# Fitting a nanobody to the RelE toxin

This site on RelE, a bacterial addiction module toxin, mixes glutamates and arginines with hydrophobic side chains across helices and a strand edge. A binder has to cover the greasy parts without stripping water from charges it cannot satisfy.

Target sequence: MAGDPTAWTVEWHTTASGQRPLRTFLEGLAGRNREEAIALIELVGRWGNQLRPPRSKPLGGRLFESRGHDVRIFYTFRPGRRIVLLDGLVKKRDQIPHDVLALVRRYQSEAEATSAR

Starting nanobody: QVQLQESGGGLVQAGGSLKLSCTASGLTLSKHSTGWFRQIARKKREFVASISGGFGETNYLDSVKGRFIISRDDAKNTLYLQMNSLKPEDTAVYYCAALVPTLEEDIVIFDYYWGQGTQVTVSS

Predicted starting complex, target first:
Amino acid sequence: MAGDPTAWTVEWHTTASGQRPLRTFLEGLAGRNREEAIALIELVGRWGNQLRPPRSKPLGGRLFESRGHDVRIFYTFRPGRRIVLLDGLVKKRDQIPHDVLALVRRYQSEAEATSAR
Amino acid sequence: QVQLQESGGGLVQAGGSLKLSCTASGLTLSKHSTGWFRQIARKKREFVASISGGFGETNYLDSVKGRFIISRDDAKNTLYLQMNSLKPEDTAVYYCAALVPTLEEDIVIFDYYWGQGTQVTVSS
């Protein structure tokens, strides 16, 4: 059934060094930004691949950006109805900085390699 | 302790209207995705309508779009479902639900808190 979050497994990406970038980002947030980030995680978990603009923007290569007013959360899909939360940022400009996007692409590649186990 | 209490159910003629209410304690509704589900006898509970936490965005089951309106009164911590143009197939027990994520070390667990349900019966 559409909108059933129990149909999706939502995970934090864990880097090779054991860091969880999105979780660390969330733990560093306060106030409206933290509430917005949690609301975006709920929407991603609830709707999964059915989440539509303006709350979700495809970035190509199965990378997605969940979009609040100020908060962005990057995520990707994995086999078995899994969602991996890669990283987040508080937007200062309209465009995502290229170095942030490159980092998020590396996190995505790491998440895809982990599932080979 | 999270508690959700529905009210407003009853018997109504086809074409009529009802407004359901759900009052919450132990949970601030505006900070969570909340909504209405219904269970028609001998069937699985189905999604009816939701309103997102933080953004206030609504979503509806296709068969109720244009007839049902979900809304929230943050001051009263109360969720509503205005049901118009009711049909016999809308007959069900309606449940208020709040989605609460638990942030575990490796995974986010999503669980619903549920009300007791309120019966809506639409006679032809």
């Amino acid at each position: 059934m559409a909108g059933d979050p129990t149909a999706w497994t939502v995970e934090w990406h864990t880097t090779a060094s054991g860091q969880r970038p999105l979780r660390t980002f969330l733990e560093g947030l306060a106030g409206r930004n933290r509430e917005e980030a949690i609301a975006l995680i709920e929407l991603v978990g609830r709707w999964g691949n059915q989440l539509r603009p303006p709350r979700s923007k495809p970035l190509g290569g199965r990378l997605f950006e969940s979009r609040g007013h100020d908060v962005r959360i990057f995520y990707t899909f994995r086999p078995g109805r899994r969602i991996v939360l890669l990283d987040g940022l508080v937007k200062k400009r309209d465009q995502i900085p290229h170095d942030v996007l490159a980092l998020v692409r590396r996190y995505q590649s790491e998440a895809e390699a982990t599932s080979a186990r | 302790q999270v508690q959700l209490q529905e009210s407003g159910g009853g018997l109504v003629q086809a074409g009529g209207s009802l407004k359901l209410s759900c009052t919450a304690s132990g949970l601030t509704l505006s900070k969570h995705s909340t909504g209405w589900f219904r269970q028609i006898a001998r069937k699985k509970r189905e999604f009816v309508a939701s309103i997102s936490g933080g953004f206030g965005e609504t979503n509806y089951l296709d068969s109720v779009k244009g007839r049902f309106i979900i809304s929230r009164d943050d001051a009263k911590n109360t969720l509503y479902l205005q049901m118009n143009s009711l049909k016999p197939e809308d007959t069900a027990v309606y449940y208020c639900a709040a989605l609460v994520p638990t942030l575990e070390e490796d995974i986010v667990i999503f669980d619903y808190y549920w009300g007791q349900g309120t019966q809506v019966t639409v006679s032809s």

All structures here are computed, as is every rise or fall in binding, and none has been checked by experiment. Numbering is sequential along each chain, with no antibody scheme. Each step makes its swaps in the current lead, initially the starting nanobody.

## CDR3 and the neighboring CDR2 serine

Step 1 pairs S50I with L99F, and predicted affinity is lower. In the lead, Ser50 grazes RelE's Arg46 and Trp47, while Leu99 rests on its Pro5. The variant has no reliable pose, so crowding is only a guess.

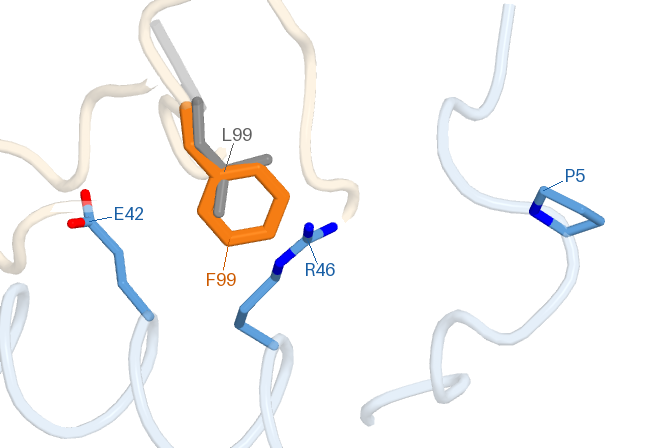
L99F near RelE's Pro5, Glu42 and Arg46, with the old side chain gray, the new one orange and target residues blue. Dashes in these pictures mark polar contacts in a single prediction; the discussion ignores those that don't recur across predictions.

Step 2, F110V with Y112V, also lowers predicted affinity. Phe110 normally nestles among the target's Pro5, Val10, Ile41, Glu42 and Gly45, and Tyr112 covers the same proline. Valines probably reach too little of this surface, though the variant cannot be placed with confidence.

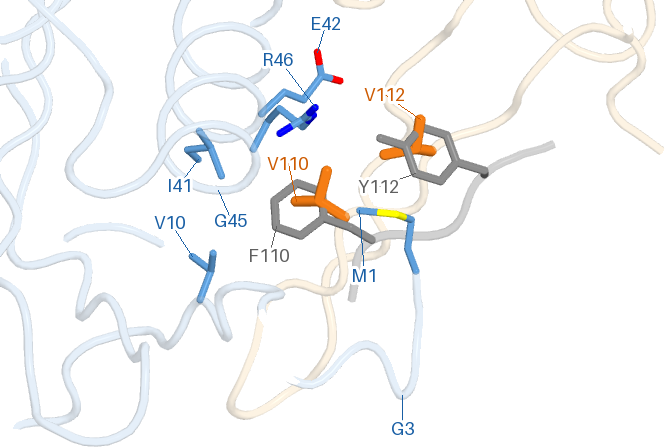
F110V and Y112V beside RelE's Gly3, Val10, Ile41 and Glu42.

With F110Y alone, step 3 leaves predicted affinity about level. The ring keeps most of its packing and gains a hydrogen bond to RelE's Ile41 backbone, but the binder loses its contacts with Pro5 of the target. The trade seems even, and Phe110 stays.

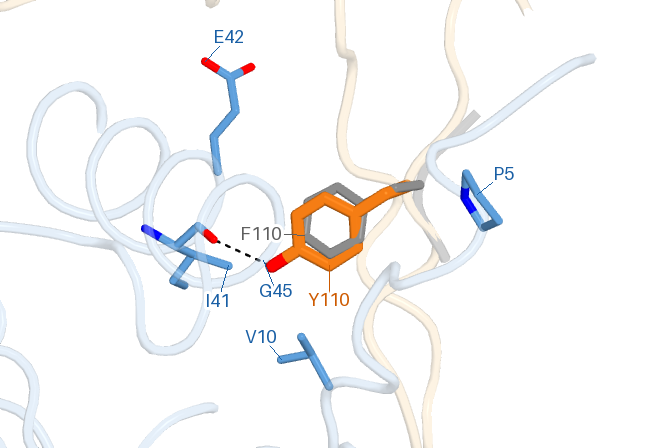
F110Y among RelE's Pro5, Val10, Ile41, Glu42 and Gly45.

S50G, in step 4, makes little difference to predicted affinity and is not kept. The serine's faint contacts vanish, as does packing by Leu99 and Tyr112 on RelE's Pro5. A new hydrogen bond from binder Ser33 to target Glu42 may compensate.

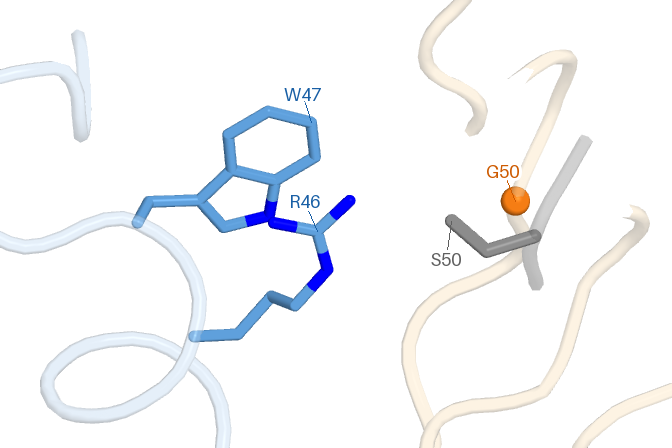
S50G beside RelE's Arg46 and Trp47.

Step 5 makes F110D, and predicted affinity is far lower. No dependable pose emerges, but replacing the ring beside RelE's Val10 and Ile41 with a carboxylate would sacrifice packing and put negative charge near its Glu42.

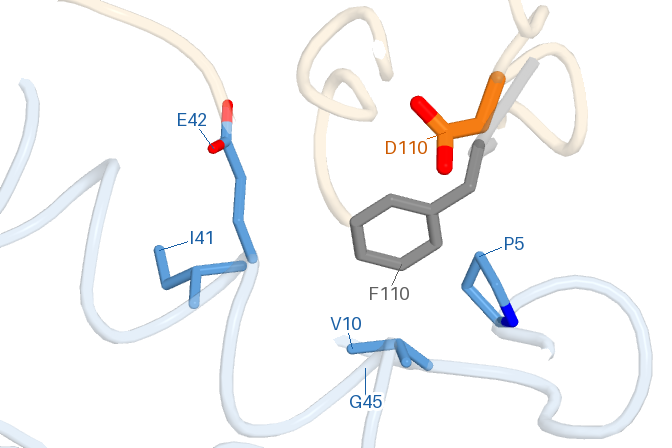
F110D laid onto the earlier pose, with RelE's Val10, Ile41 and Glu42.

For L103V with I107G in step 6, predicted affinity is essentially unchanged, so the lead stands. Val103 still meets RelE's Trp12, although binder residues 103 and 104 lose backbone hydrogen bonds to its Arg23. Position 107 only skims the target strand either way, which may explain the tolerance.

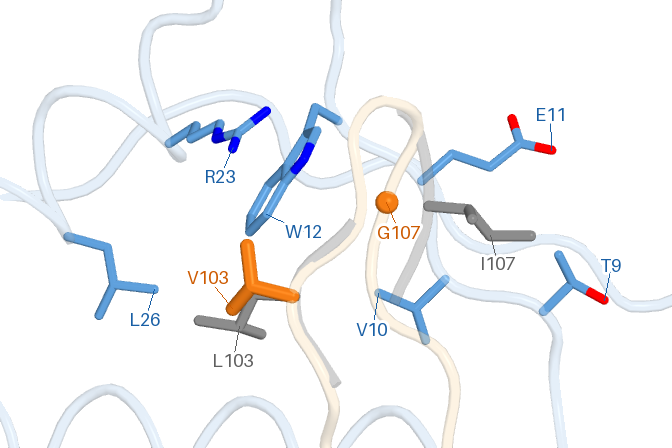
L103V and I107G near RelE's Val10, Glu11, Trp12 and Arg23.

Step 7 makes P101V, giving higher predicted affinity and a new lead. Valine lies against RelE's Glu42 as proline did, and binder Ser33 and Leu99 now join it there, while binder Lys31 loses its salt bridge to target Glu35. Releasing proline's backbone constraint may let the loop settle against the helix.

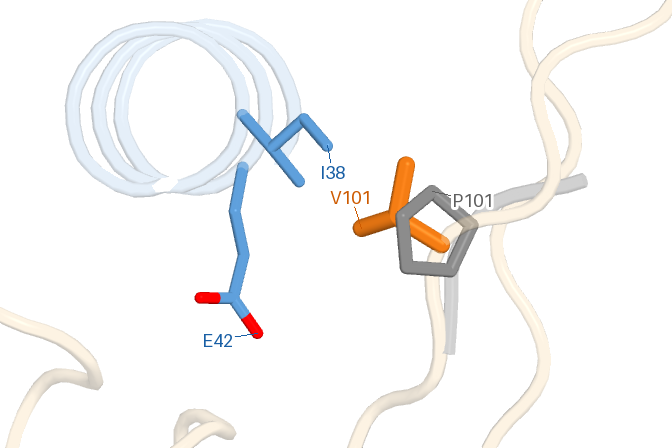
P101V beside RelE's Ile38 and Glu42.

## The helix face and the adjoining strand

Step 8 combines S33D and F55M, and predicted affinity comes out lower. Asp33 gains a salt bridge to RelE's Arg46, and other polar contacts form nearby. However, Phe55 spanned the target's Glu36, Ala39, Leu40, Leu43, Arg55 and Gly68, whereas methionine keeps only Arg55 and Gly68. Lost helix packing may outweigh the gains, though an aspartate beside RelE's Glu42 could also cost something.

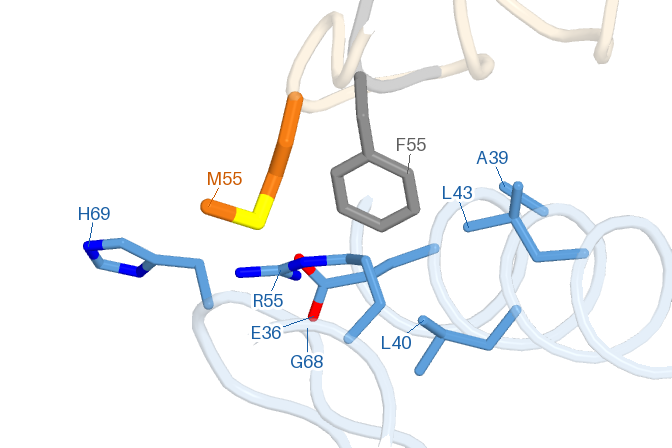
F55M with RelE's Glu36, Ala39, Leu40, Leu43, Arg55 and Gly68.

S50T with L99F lowers predicted affinity in step 9. Threonine loses the hydrogen bond that Ser50 now makes to RelE's Arg46. Phe99 trades the target's Pro5 for that arginine, and binder Asp106 loses its backbone pairing with target Trp12. Both variants carrying L99F have fared worse, but each also alters Ser50, so the blame cannot be assigned.

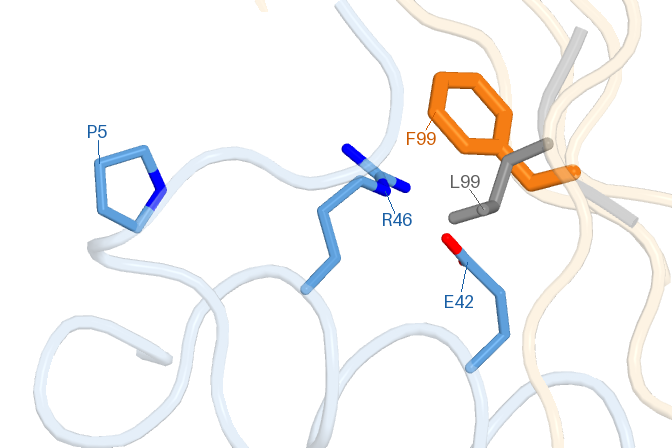
L99F with RelE's Pro5, Glu42 and Arg46.

In step 10, S52W and F55Y give much lower predicted affinity. Where Ser52 just brushed RelE's Leu43, tryptophan takes over much of Phe55's old surface. Tyr55 moves to the target's Arg32, Glu36 and His69, hydrogen bonding to its Asp70. The pose shifts and contacts with RelE's Trp47 and Pro5 are lost, suggesting that the rings compete for one spot.

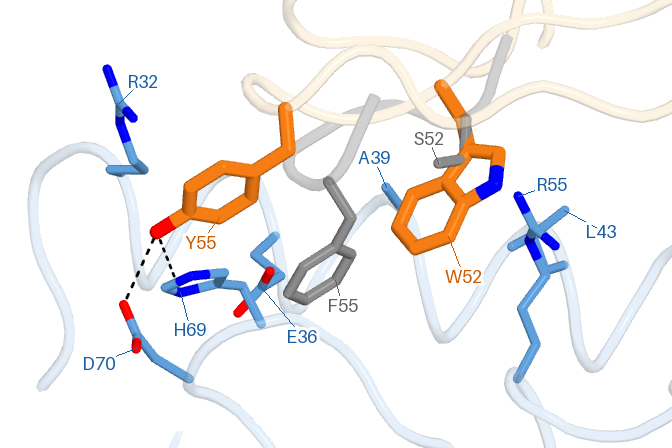
F55Y and S52W near RelE's Arg32, Ala39, Leu43 and Asp70, with the old binder laid onto the new pose.

Step 11 brings F110K and Y112G, and predicted affinity is again far lower, with no trustworthy pose. The likely cost is losing both rings around RelE's Pro5, together with putting a charge near its Val10 and Ile41.

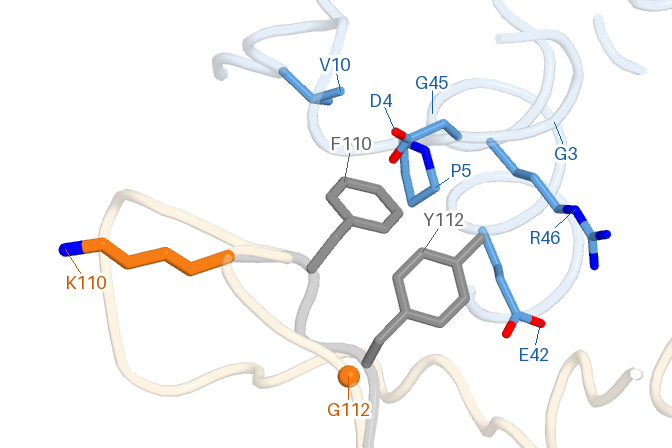
F110K and Y112G laid onto the earlier pose, near RelE's Gly3, Pro5, Val10 and Glu42.

G54L with V108L, step 12, holds predicted affinity roughly steady and is not carried forward. Leu54 reaches RelE's Glu36 and Ala39, where glycine offered almost nothing. Leu108 retains the target's Trp12 but loses valine's packing on Val10 and Ile41 and its backbone pairing with Val10. A gain on the helix may cancel a loss on the strand.

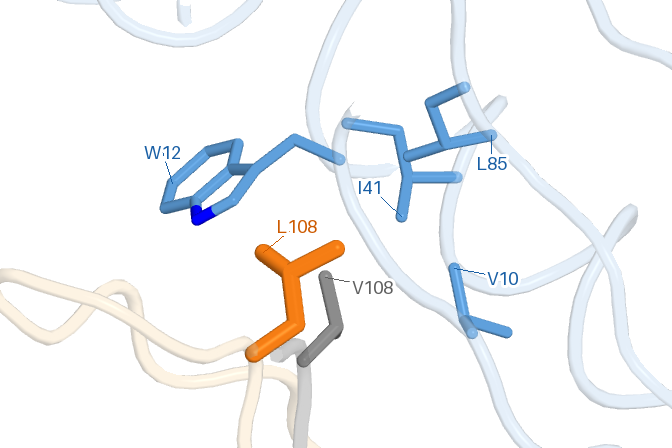
V108L among RelE's Val10, Trp12, Ile41 and Leu85.

## The CDR2 tip and the flanks of CDR3

Step 13 introduces G53Y and G54F; predicted affinity is higher, and this becomes the current lead. The glycines hardly reached the helix. Now Tyr53 lies on RelE's Glu35 and Ala39, while Phe54 covers those plus Arg32 and Glu36. Rings can pack along the aliphatic stems of charged residues, which plausibly outweighs binder Ser33 losing its packing and backbone hydrogen bond with target Glu42.

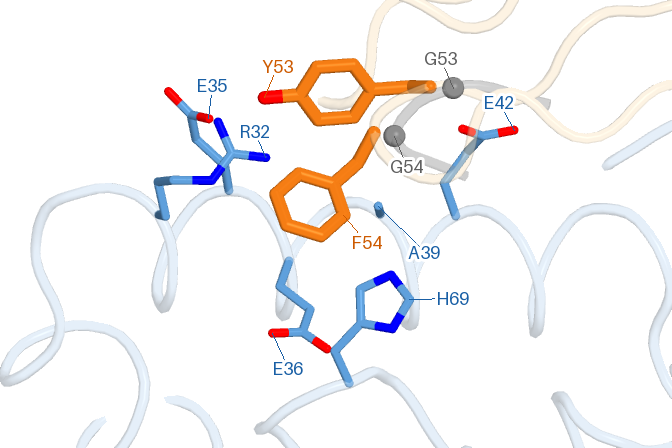
G53Y and G54F by RelE's Arg32, Glu35, Glu36 and Ala39.

E104G and Y112F take predicted affinity higher in step 14, and both are kept. Gly104 preserves the backbone hydrogen bonds to RelE's Trp12 and Arg23. Phe112 stays on the target's Pro5 but loses tyrosine's hydrogen bond to its Gly3 backbone, and binder Asp106 loses its pairing with target Trp12. These contacts do not explain the gain.

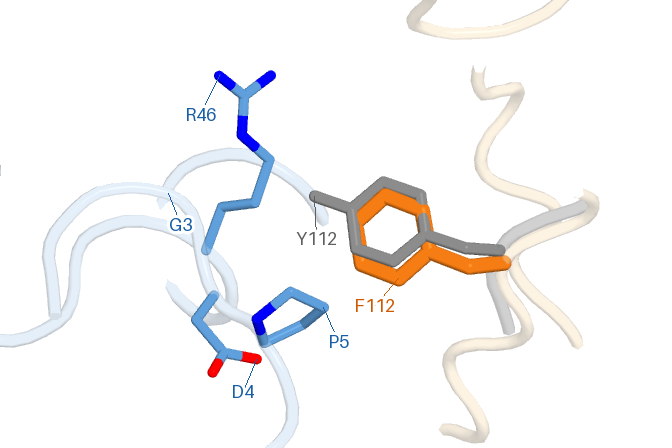
Y112F near RelE's Gly3, Asp4, Pro5 and Arg46.

Step 15, F54A with N59G, yields lower predicted affinity. Alanine retains only RelE's Glu35 from the ring's footprint. Gly59 gives up asparagine's contact with target Trp47, which binder Phe47 also leaves. Either loss of packing could be responsible.

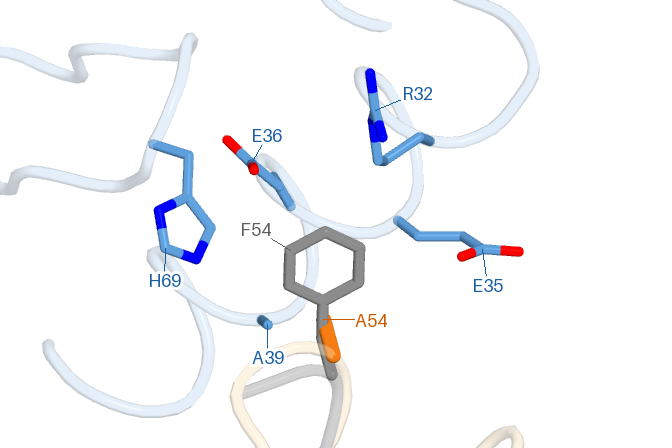
F54A with RelE's Arg32, Glu35, Glu36 and Ala39.

## CDR1 and the middle of the helix

After S33K in step 16, predicted affinity is lower. Serine's hydrogen bond to RelE's Glu42 becomes a salt bridge, but the lysine also sits close to its Arg46, and the binder loses packing on that arginine and the adjacent Trp47. Repulsion and bulk probably cost more than the bridge returns.

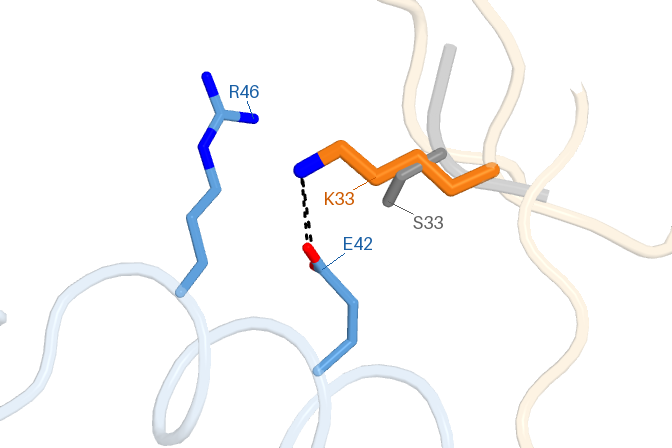
S33K beside RelE's Glu42 and Arg46.

## The whole interface

The best design is the lead from step 14, carrying G53Y, G54F, P101V, E104G and Y112F. Its modelled interface is confident, and its predicted affinity is far higher than the starting nanobody's.

Final sequence: QVQLQESGGGLVQAGGSLKLSCTASGLTLSKHSTGWFRQIARKKREFVASISYFFGETNYLDSVKGRFIISRDDAKNTLYLQMNSLKPEDTAVYYCAALVVTLGEDIVIFDFYWGQGTQVTVSS

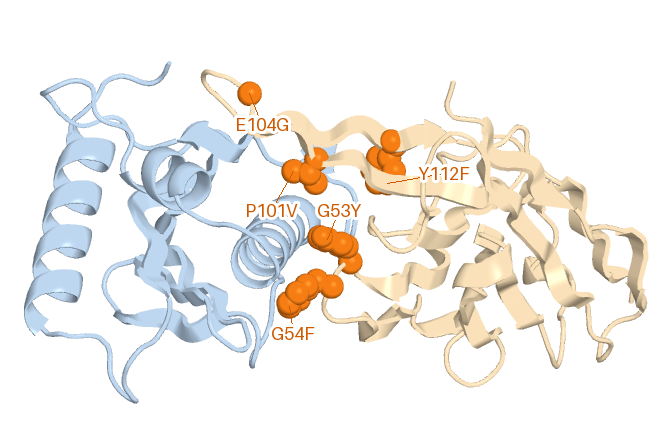
The final complex, with RelE pale blue, the nanobody pale orange and side chains that differ from the start as orange spheres.

The predictions favor a binder that covers RelE's helix with aromatic rings at positions 53, 54 and 55, with valine rather than proline at 101. Binder position 110 wants a ring between helix and strand, phenylalanine and tyrosine doing about equally well. Phe112 covers the target's Pro5, and Val108 pairs with its strand at Val10. Binder positions 103, 104 and 107 appear to tolerate smaller side chains.

The predictions disfavor charge at binder position 110, and probably at 33, where a small neutral serine suits the opposing charges of RelE's Glu42 and Arg46. On the less certain evidence of paired swaps, they also argue against adding bulk at binder positions 50, 52 and 99, or trimming away the packing at 54, 55, 59 and 112.